Mutations in a minibinder against a TIGR03067 domain-containing protein

The target was a TIGR03067 domain-containing protein from the candidate phyla of Bacteria, and the sequence used may represent a single domain of it. The site lay mostly on strands, with some adjoining loop residues, and combined hydrophobic side chains with threonines and charged residues, notably arginines. All structures and binding effects described here were computed, not measured.

Target sequence: MLLMLLSLGGGKAPSPAAAVPAATTADTVVGVWRGTWAAQDAEDRVPVEAILTAPSKEGQMLALLATGAGRARRTTRITGRLELDGVRFALPGGGSLRLAAASASRLIGVVKGVSKPASVPGDGTLELTRVRR

Starting sequence of the 82-residue minibinder: DVIDRFLGNPENRRAIEELVREARRSGAFDDPDEAPEELRERIRAAIDRIAASVPPLHEAERDALRDNPEFALDFLADALEQ

A model of the two together, with the target as the first chain:
């Protein structure tokens, strides 16, 4: 009974991801995501929000990306392609962001090739949690 | 950029500046979930006007911004500061 009450208070999602990673498909990546961008040459992690939109028939995807917080928040549009094992976006300034589903509610990102000066935090990793579809 | 082209018209720019100014006064940038529904509707209307311009916004971008007016507000504010 006590465990069931904790489950009923459970806006705390069970962790099905711990058992089986989700495939990276349109259905697993489309939606609103929040997390952090950990640039490899920076001490602080940068807040990130991303809205990933449904891919076209040709696999092209649009995303809206926000980095930073408060008055430092900056937004951009990025475009990319749904691939067999992830989504790859071109970043402003020549870098790329690859996102892959770690679970139905988590994306892991890798950023490479960002040139300085940059409008994004730079090469490193992203960890994103789903906010909503 | 479609939004930058839209803002090239002074009437359009002035309308977006007033929208952003009102959003700052209301605290929508600090607590987006508490933004008044009237403000959210005005943001959606601004997105609809931008989406109908030449060239228009891509349908997916229009829909994403309309569905997320707090995010769209950030886009508009950022575009004004360009």
């Amino acid at each position: 009974m006590l465990l069931m009450l904790l489950s009923l208070g459970g806006g705390k999602a069970p962790s099905p991801a711990a058992a089986v990673p989700a495939a990276t498909t349109a259905d697993t990546v489309v939606g609103v995501w929040r997390g952090t961008w950990a640039a490899q040459d920076a001490e602080d992690r940068v807040p990130v929000e991303a809205i990933l939109t449904a891919p076209s028939k040709e696999g092209q995807m649009l995303a809206l990306l926000a980095t930073g917080a408060g008055r430092a928040r900056r937004t951009t549009r990025i475009t990319g392609r749904l691939e067999l094992d992830g989504v790859r976006f071109a970043l402003p300034g020549g870098g790329s962001l690859r996102l892959a589903a770690a679970s139905a509610s988590r994306l892991i990102g890798v950023v490479k090739g960002v040139s300085k000066p940059a409008s994004v935090p730079g090469d490193g990793t992203l960890e994103l949690t789903r906010v909503r579809r | 950029d479609v939004i930058d082209r839209f803002l090239g018209n002074p009437e359009n720019r002035r309308a977006i500046e007033e929208l952003v100014r009102e959003a700052r006064r209301s605290g929508a940038f600090d607590d987006p979930d508490e933004a008044p529904e009237e403000l959210r509707e005005r943001i959606r209307a601004a997105i609809d006007r931008i989406a109908a311009s030449v060239p228009p916004l891509h349908e997916a971008e229009r829909d994403a911004l309309r569905d997320n007016p707090e995010f769209a507000l950030d886009f508009l504010a950022d575009a004004l500061e360009q």

Each variant was made from the best design so far, initially the starting sequence, and compared with it.

The binder with F75I was expected to bind the target far less avidly than the starting design. Binder F75, in helix 5, had rested against target L64, T75, T76 and R77, whereas the variant could not be placed reliably. Isoleucine is hydrophobic but shorter and branched near the backbone, so it probably could not cover the same surface as a flat ring.

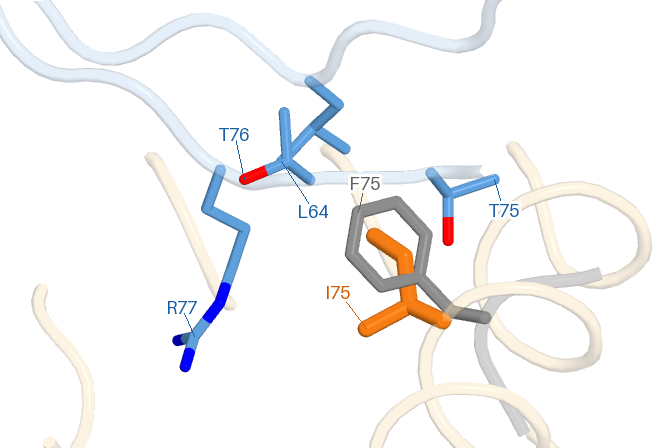
Binder mutation F75I near target L64, T75, T76 and R77, with the old side chain in gray, the new one in orange and target residues in blue. Dashes in these pictures mark polar contacts in a single prediction; the text goes by what most predictions agree on, which may be fewer bonds.

With F71T, the binder likely ranked far below the starting design. Binder F71, also in helix 5, had spanned target E49, I51, L64, L65 and A66, a largely nonpolar patch. No dependable complex emerged with threonine, whose small, partly polar side chain would presumably leave much of that patch uncovered.

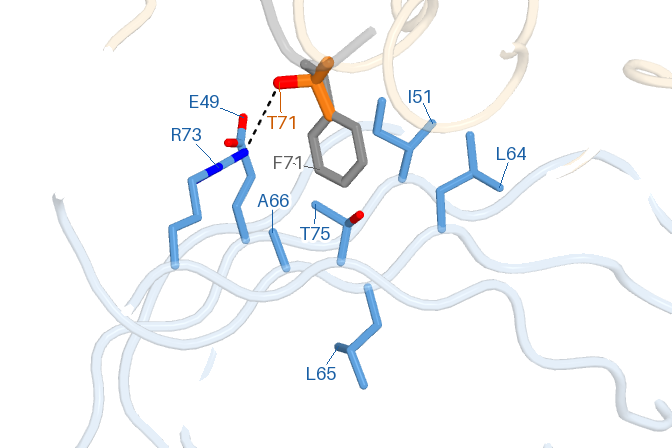
F71T shown with target E49, I51, L64, L65 and A66.

Per the model, binding after E61S moved sharply downward. Binder E61, in helix 4, had lain against target L62 and R77 and formed a salt bridge with the arginine. The variant's position on the target was uncertain. Serine lacks both the reach and the charge of glutamate, and either loss could have mattered.

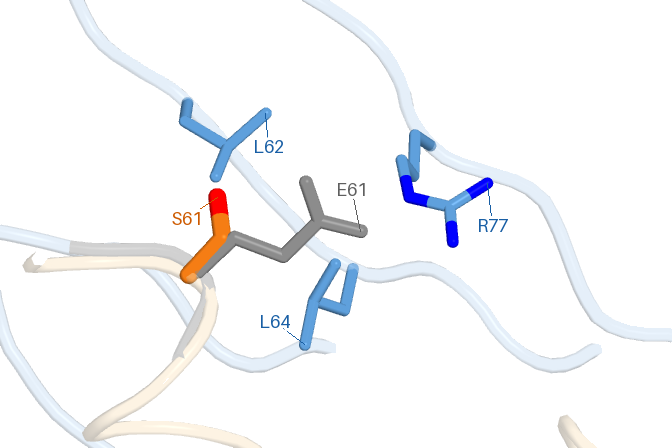
E61S overlaid on the earlier pose, beside target L62, L64 and R77.

The N68Q variant was predicted to bind much less avidly than the starting design. From the loop between helices 4 and 5, binder N68 had touched target I51 and hydrogen bonded to R132. Glutamine carries the same amide one carbon farther out, yet gave no trustworthy binding mode, suggesting that this position required a particular geometry as well as polarity.

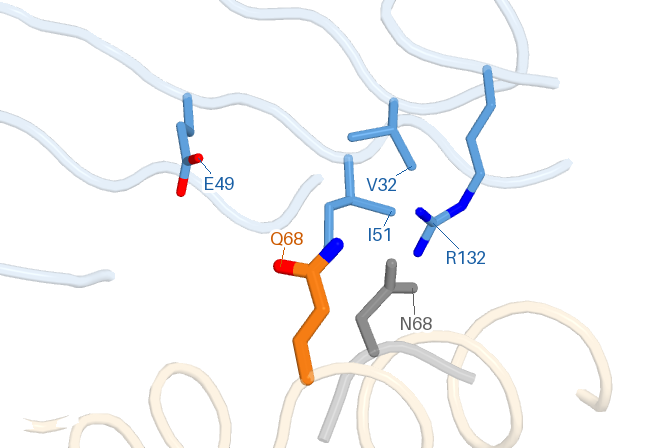
N68Q shown with target V32, E49, I51 and R132.

F71P likely placed the binder well below the starting design. It removed the ring that had covered the patch around target I51, L64 and A66, and the model did not settle on a complex. As with threonine, lost nonpolar coverage was a plausible cause, and proline may also have disturbed helix 5.

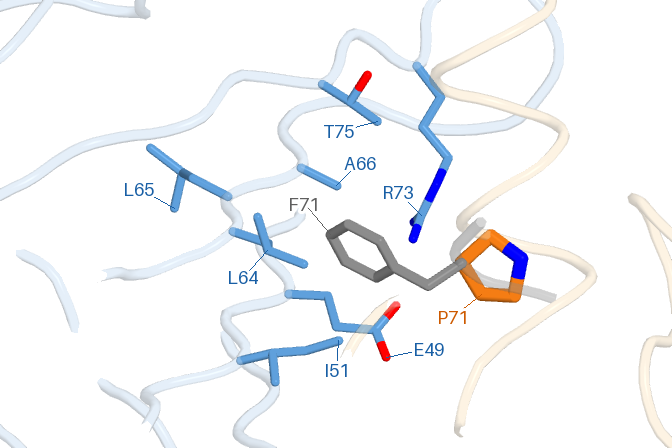
F71P overlaid on the earlier pose, near target E49, I51, L64, L65 and A66.

Modelled binding fell steeply after L65R. Binder L65, in helix 4, had made a hydrophobic contact with target L64, while the arginine variant had no reliable placement. A long, charged side chain was probably a poor partner for that leucine, particularly with the positive charge of target R77 nearby.

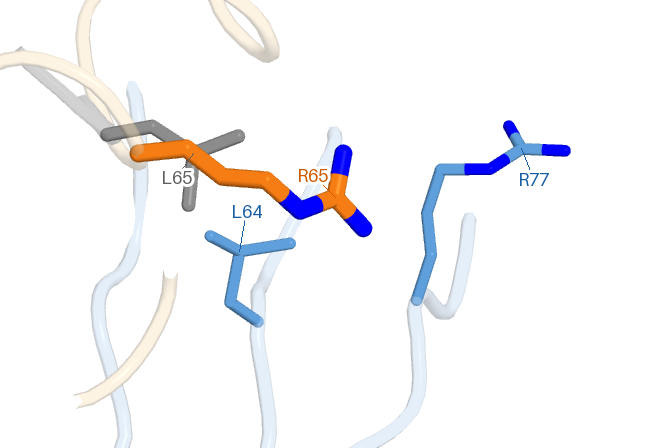
L65R shown with target L64 and R77.

The binder carrying D1T was expected to bind far more weakly than the starting design. Binder D1, at the amino terminus, had formed a salt bridge with target R77, which neutral threonine cannot do. Losing this attraction may have contributed, although the variant's docking was too uncertain to confirm it.

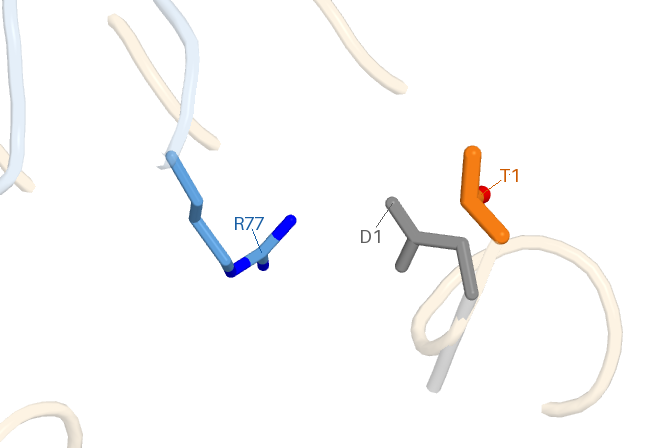
D1T overlaid on the earlier pose, beside target R77.

With L57D, the binder likely ranked far beneath the starting design. Binder L57, in a loop, had made no persistent contact with the target, and the variant yielded no convincing complex. The contacts did not explain this result. One possibility was that the leucine supported the binder's own structure in a way that aspartate could not.

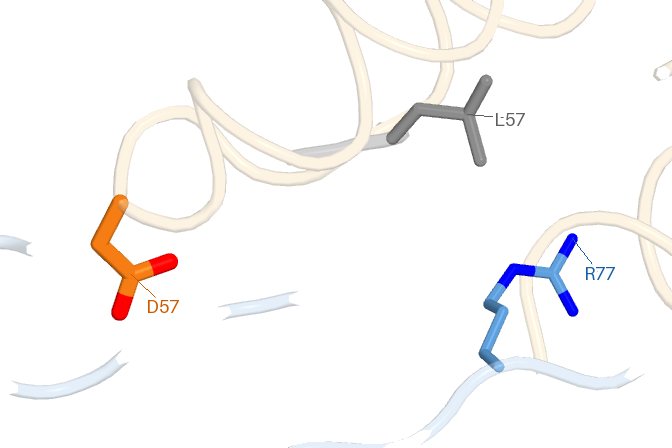
L57D overlaid on the earlier pose, with target R77.

Per the model, binding after A60N moved sharply upward. Binder A60, in helix 4, had simply touched target T53. Asparagine kept that contact and added a hydrogen bond to the backbone of target A54, which probably helped to secure this loop of the site. A close approach between two positive residues, binder R24 and target R71, also disappeared and may have contributed. A60N was carried forward, and this variant became the best design so far.

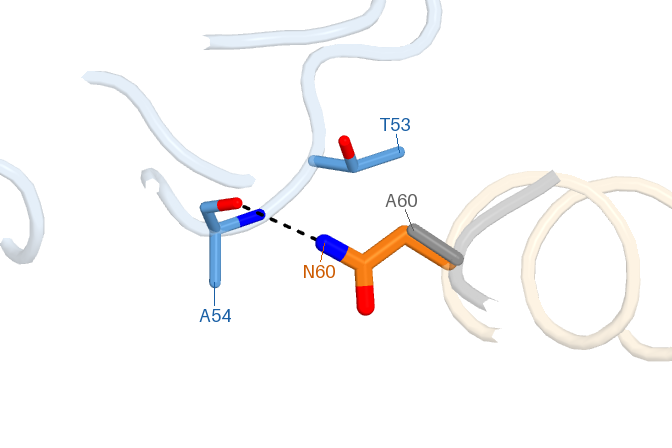
A60N shown with target T53 and A54.

The binder with D78K added was predicted to bind less avidly than the A60N design. Binder D78, in helix 5, had hydrogen bonded to both the backbone and the side chain of target T75. The variant adopted a different pose, in which lysine lay against target E49 and R73 and formed a salt bridge with E49, but sat close to the like charges of R34 and R73. The new ion pair apparently did not offset that repulsion and the lost hydrogen bonds.

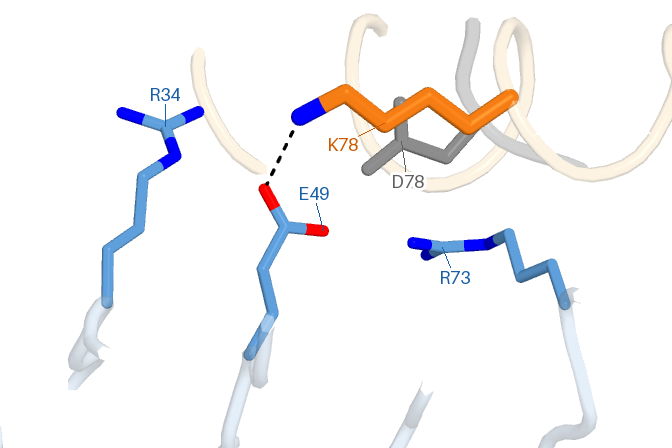
D78K with the old binder overlaid on the new pose, near target R34, E49 and R73.

With F75D, the binder likely ranked far below the A60N design. In place of the ring's broad contact with target L64 and T75 to R77, aspartate made a hydrogen bond to T75 and a salt bridge with R77. Elsewhere, binder D1 gained a salt bridge with target R77, binder A64 met target L64, and binder L65 met R77. However, binder N60 lost its hold on target T53 and A54, and binder N68 its hydrogen bond to R132. The new contacts seemed a poor exchange for the ring and those anchors.

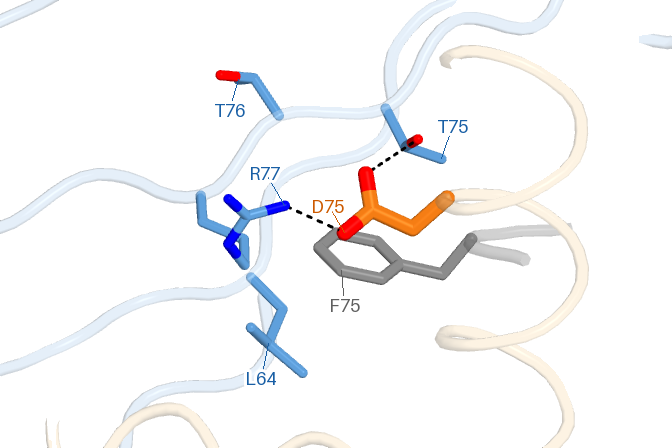
F75D shown with target L64, T75, T76 and R77.

Computed binding dropped greatly after D78L, relative to the A60N design. Leucine's side chain cannot reproduce the hydrogen bonds that binder D78 had made to target T75, and no reliable arrangement of the two proteins was found. This was consistent with a need for a polar group at this position.

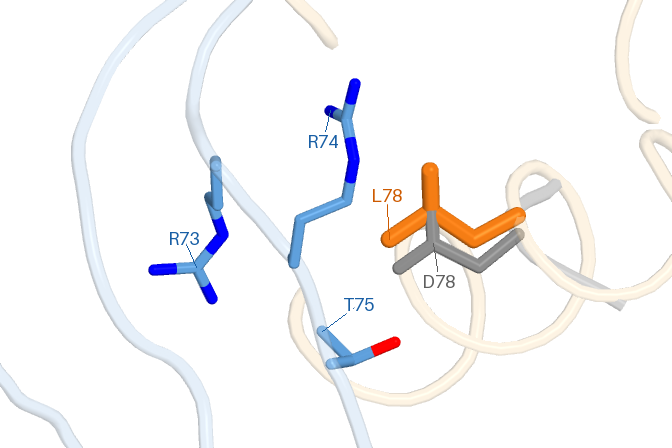
D78L overlaid on the earlier pose, beside target R73, R74 and T75.

The binder with F75Y was expected to bind more avidly than the A60N design. Tyrosine preserved the ring's contacts with target L64, T76 and R77, though not with T75, and binder H58 gained a contact with target L62. No hydrogen bond from the new hydroxyl was seen, so the gain may have reflected a subtle reseating of the interface. The mutation was retained, making A60N/F75Y the best design so far.

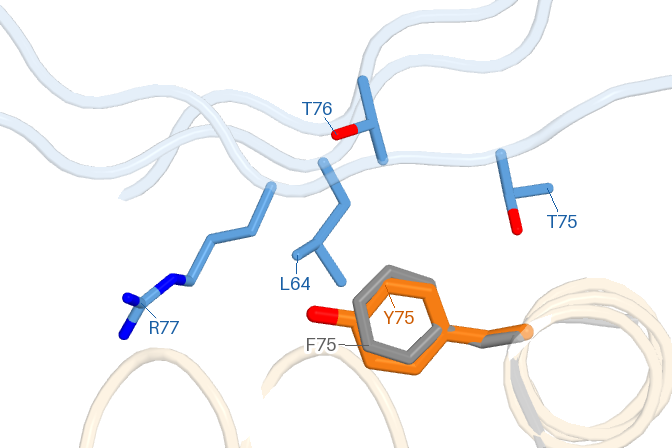
F75Y shown with target L64, T75, T76 and R77.

With L65F, the binder likely ranked far below A60N/F75Y. Phenylalanine still touched target L64, as leucine had, but binder Y75 lost its own contact with L64 and met target T75 instead. The backbone of binder D67 also gained a hydrogen bond to target R132. The bulkier residue may have crowded the tyrosine away from their shared partner. Taken with L65R, this suggested that both size and hydrophobicity mattered here.

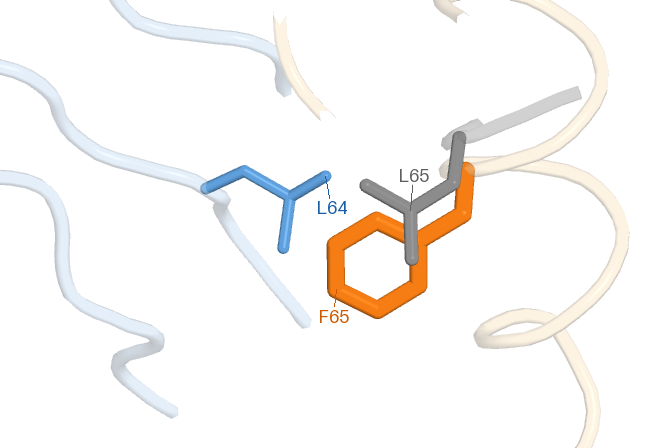
L65F shown with target L64.

Per the model, binding after Y75T declined steeply. The binder's tyrosine had covered target L64, T76 and R77, whereas the threonine variant could not be positioned with confidence. A hydroxyl without the ring was apparently insufficient, in keeping with the results for isoleucine and aspartate at this position.

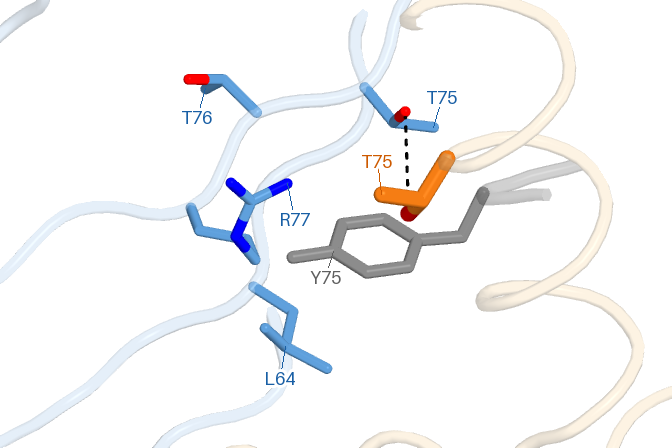
Binder mutation Y75T shown with target L64, T75, T76 and R77.

The D78S variant was predicted to bind far less avidly than A60N/F75Y. Serine touched target T75 and kept the hydrogen bond to its backbone, but lost the one that aspartate had made to its side chain. Polarity alone therefore seemed inadequate. Aspartate may have suited this position because its carboxylate could engage both parts of the threonine while bringing negative charge to an arginine-rich surface.

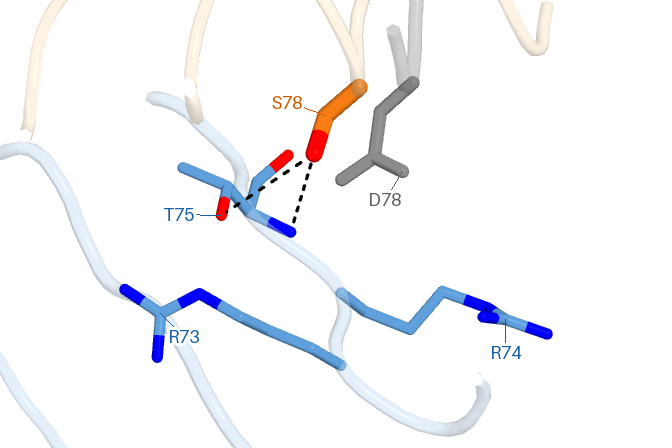
D78S shown with target R73, R74 and T75.

N68G likely ranked the binder far beneath A60N/F75Y. It removed the side chain with which binder N68 had reached target I51 and R132, and the resulting complex was poorly defined. Glycine may also have loosened the loop. Since glutamine had fared badly too, asparagine appeared to offer a suitable combination of length and hydrogen bonding.

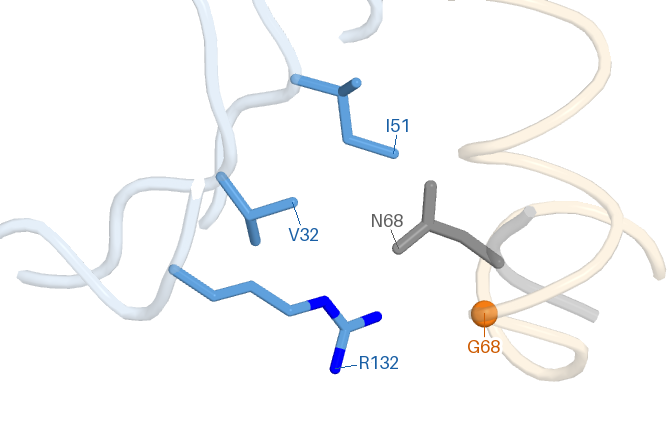
N68G shown with target V32, I51 and R132.

Modelled binding after E81Y moved neither clearly up nor down. Neither glutamate nor tyrosine at this position, near the end of binder helix 5, made a lasting contact with the target, which probably explained the tolerance. The mutation was not carried forward.

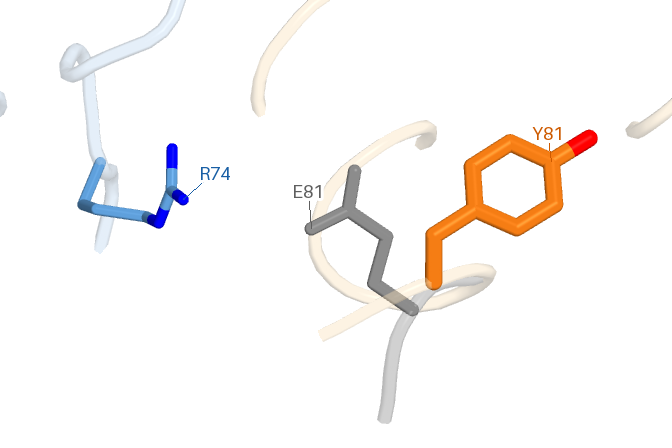
E81Y shown with target R74.

The best design overall was A60N/F75Y, which was predicted to bind far better than the starting design and had a confidently modelled interface.

Final sequence: DVIDRFLGNPENRRAIEELVREARRSGAFDDPDEAPEELRERIRAAIDRIAASVPPLHENERDALRDNPEFALDYLADALEQ

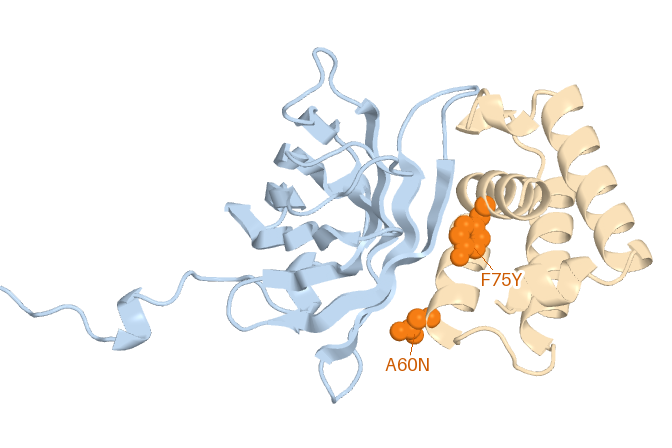
The final complex, with the target in pale blue, the binder in pale orange and the side chains changed by A60N/F75Y as orange spheres.

Taken together, the predictions favored a hydrophobic center surrounded by closely fitted polar contacts. At the center, binder F71 covered the patch around target I51, L64, L65 and A66, binder L65 met target L64, and an aromatic ring at binder position 75, preferably tyrosine, lay across target L64, T76 and R77. Around these, the favored binder residues were N60 for the backbone of target A54, N68 for I51 and R132, E61 for L62 and R77, and D78 for the backbone and side chain of T75. Binder H58 against target L62 and a salt bridge from binder D74 to target R73 completed the interface, although neither position was varied.

The predictions also favored keeping binder L57 and D1, even though neither was a steady contact in the final complex. They argued against nonaromatic replacements at binder positions 71 and 75, added bulk or positive charge at 65, a longer or absent side chain at 68, and removal of the carboxylate at 61 or 78, even where the replacement offered a new salt bridge.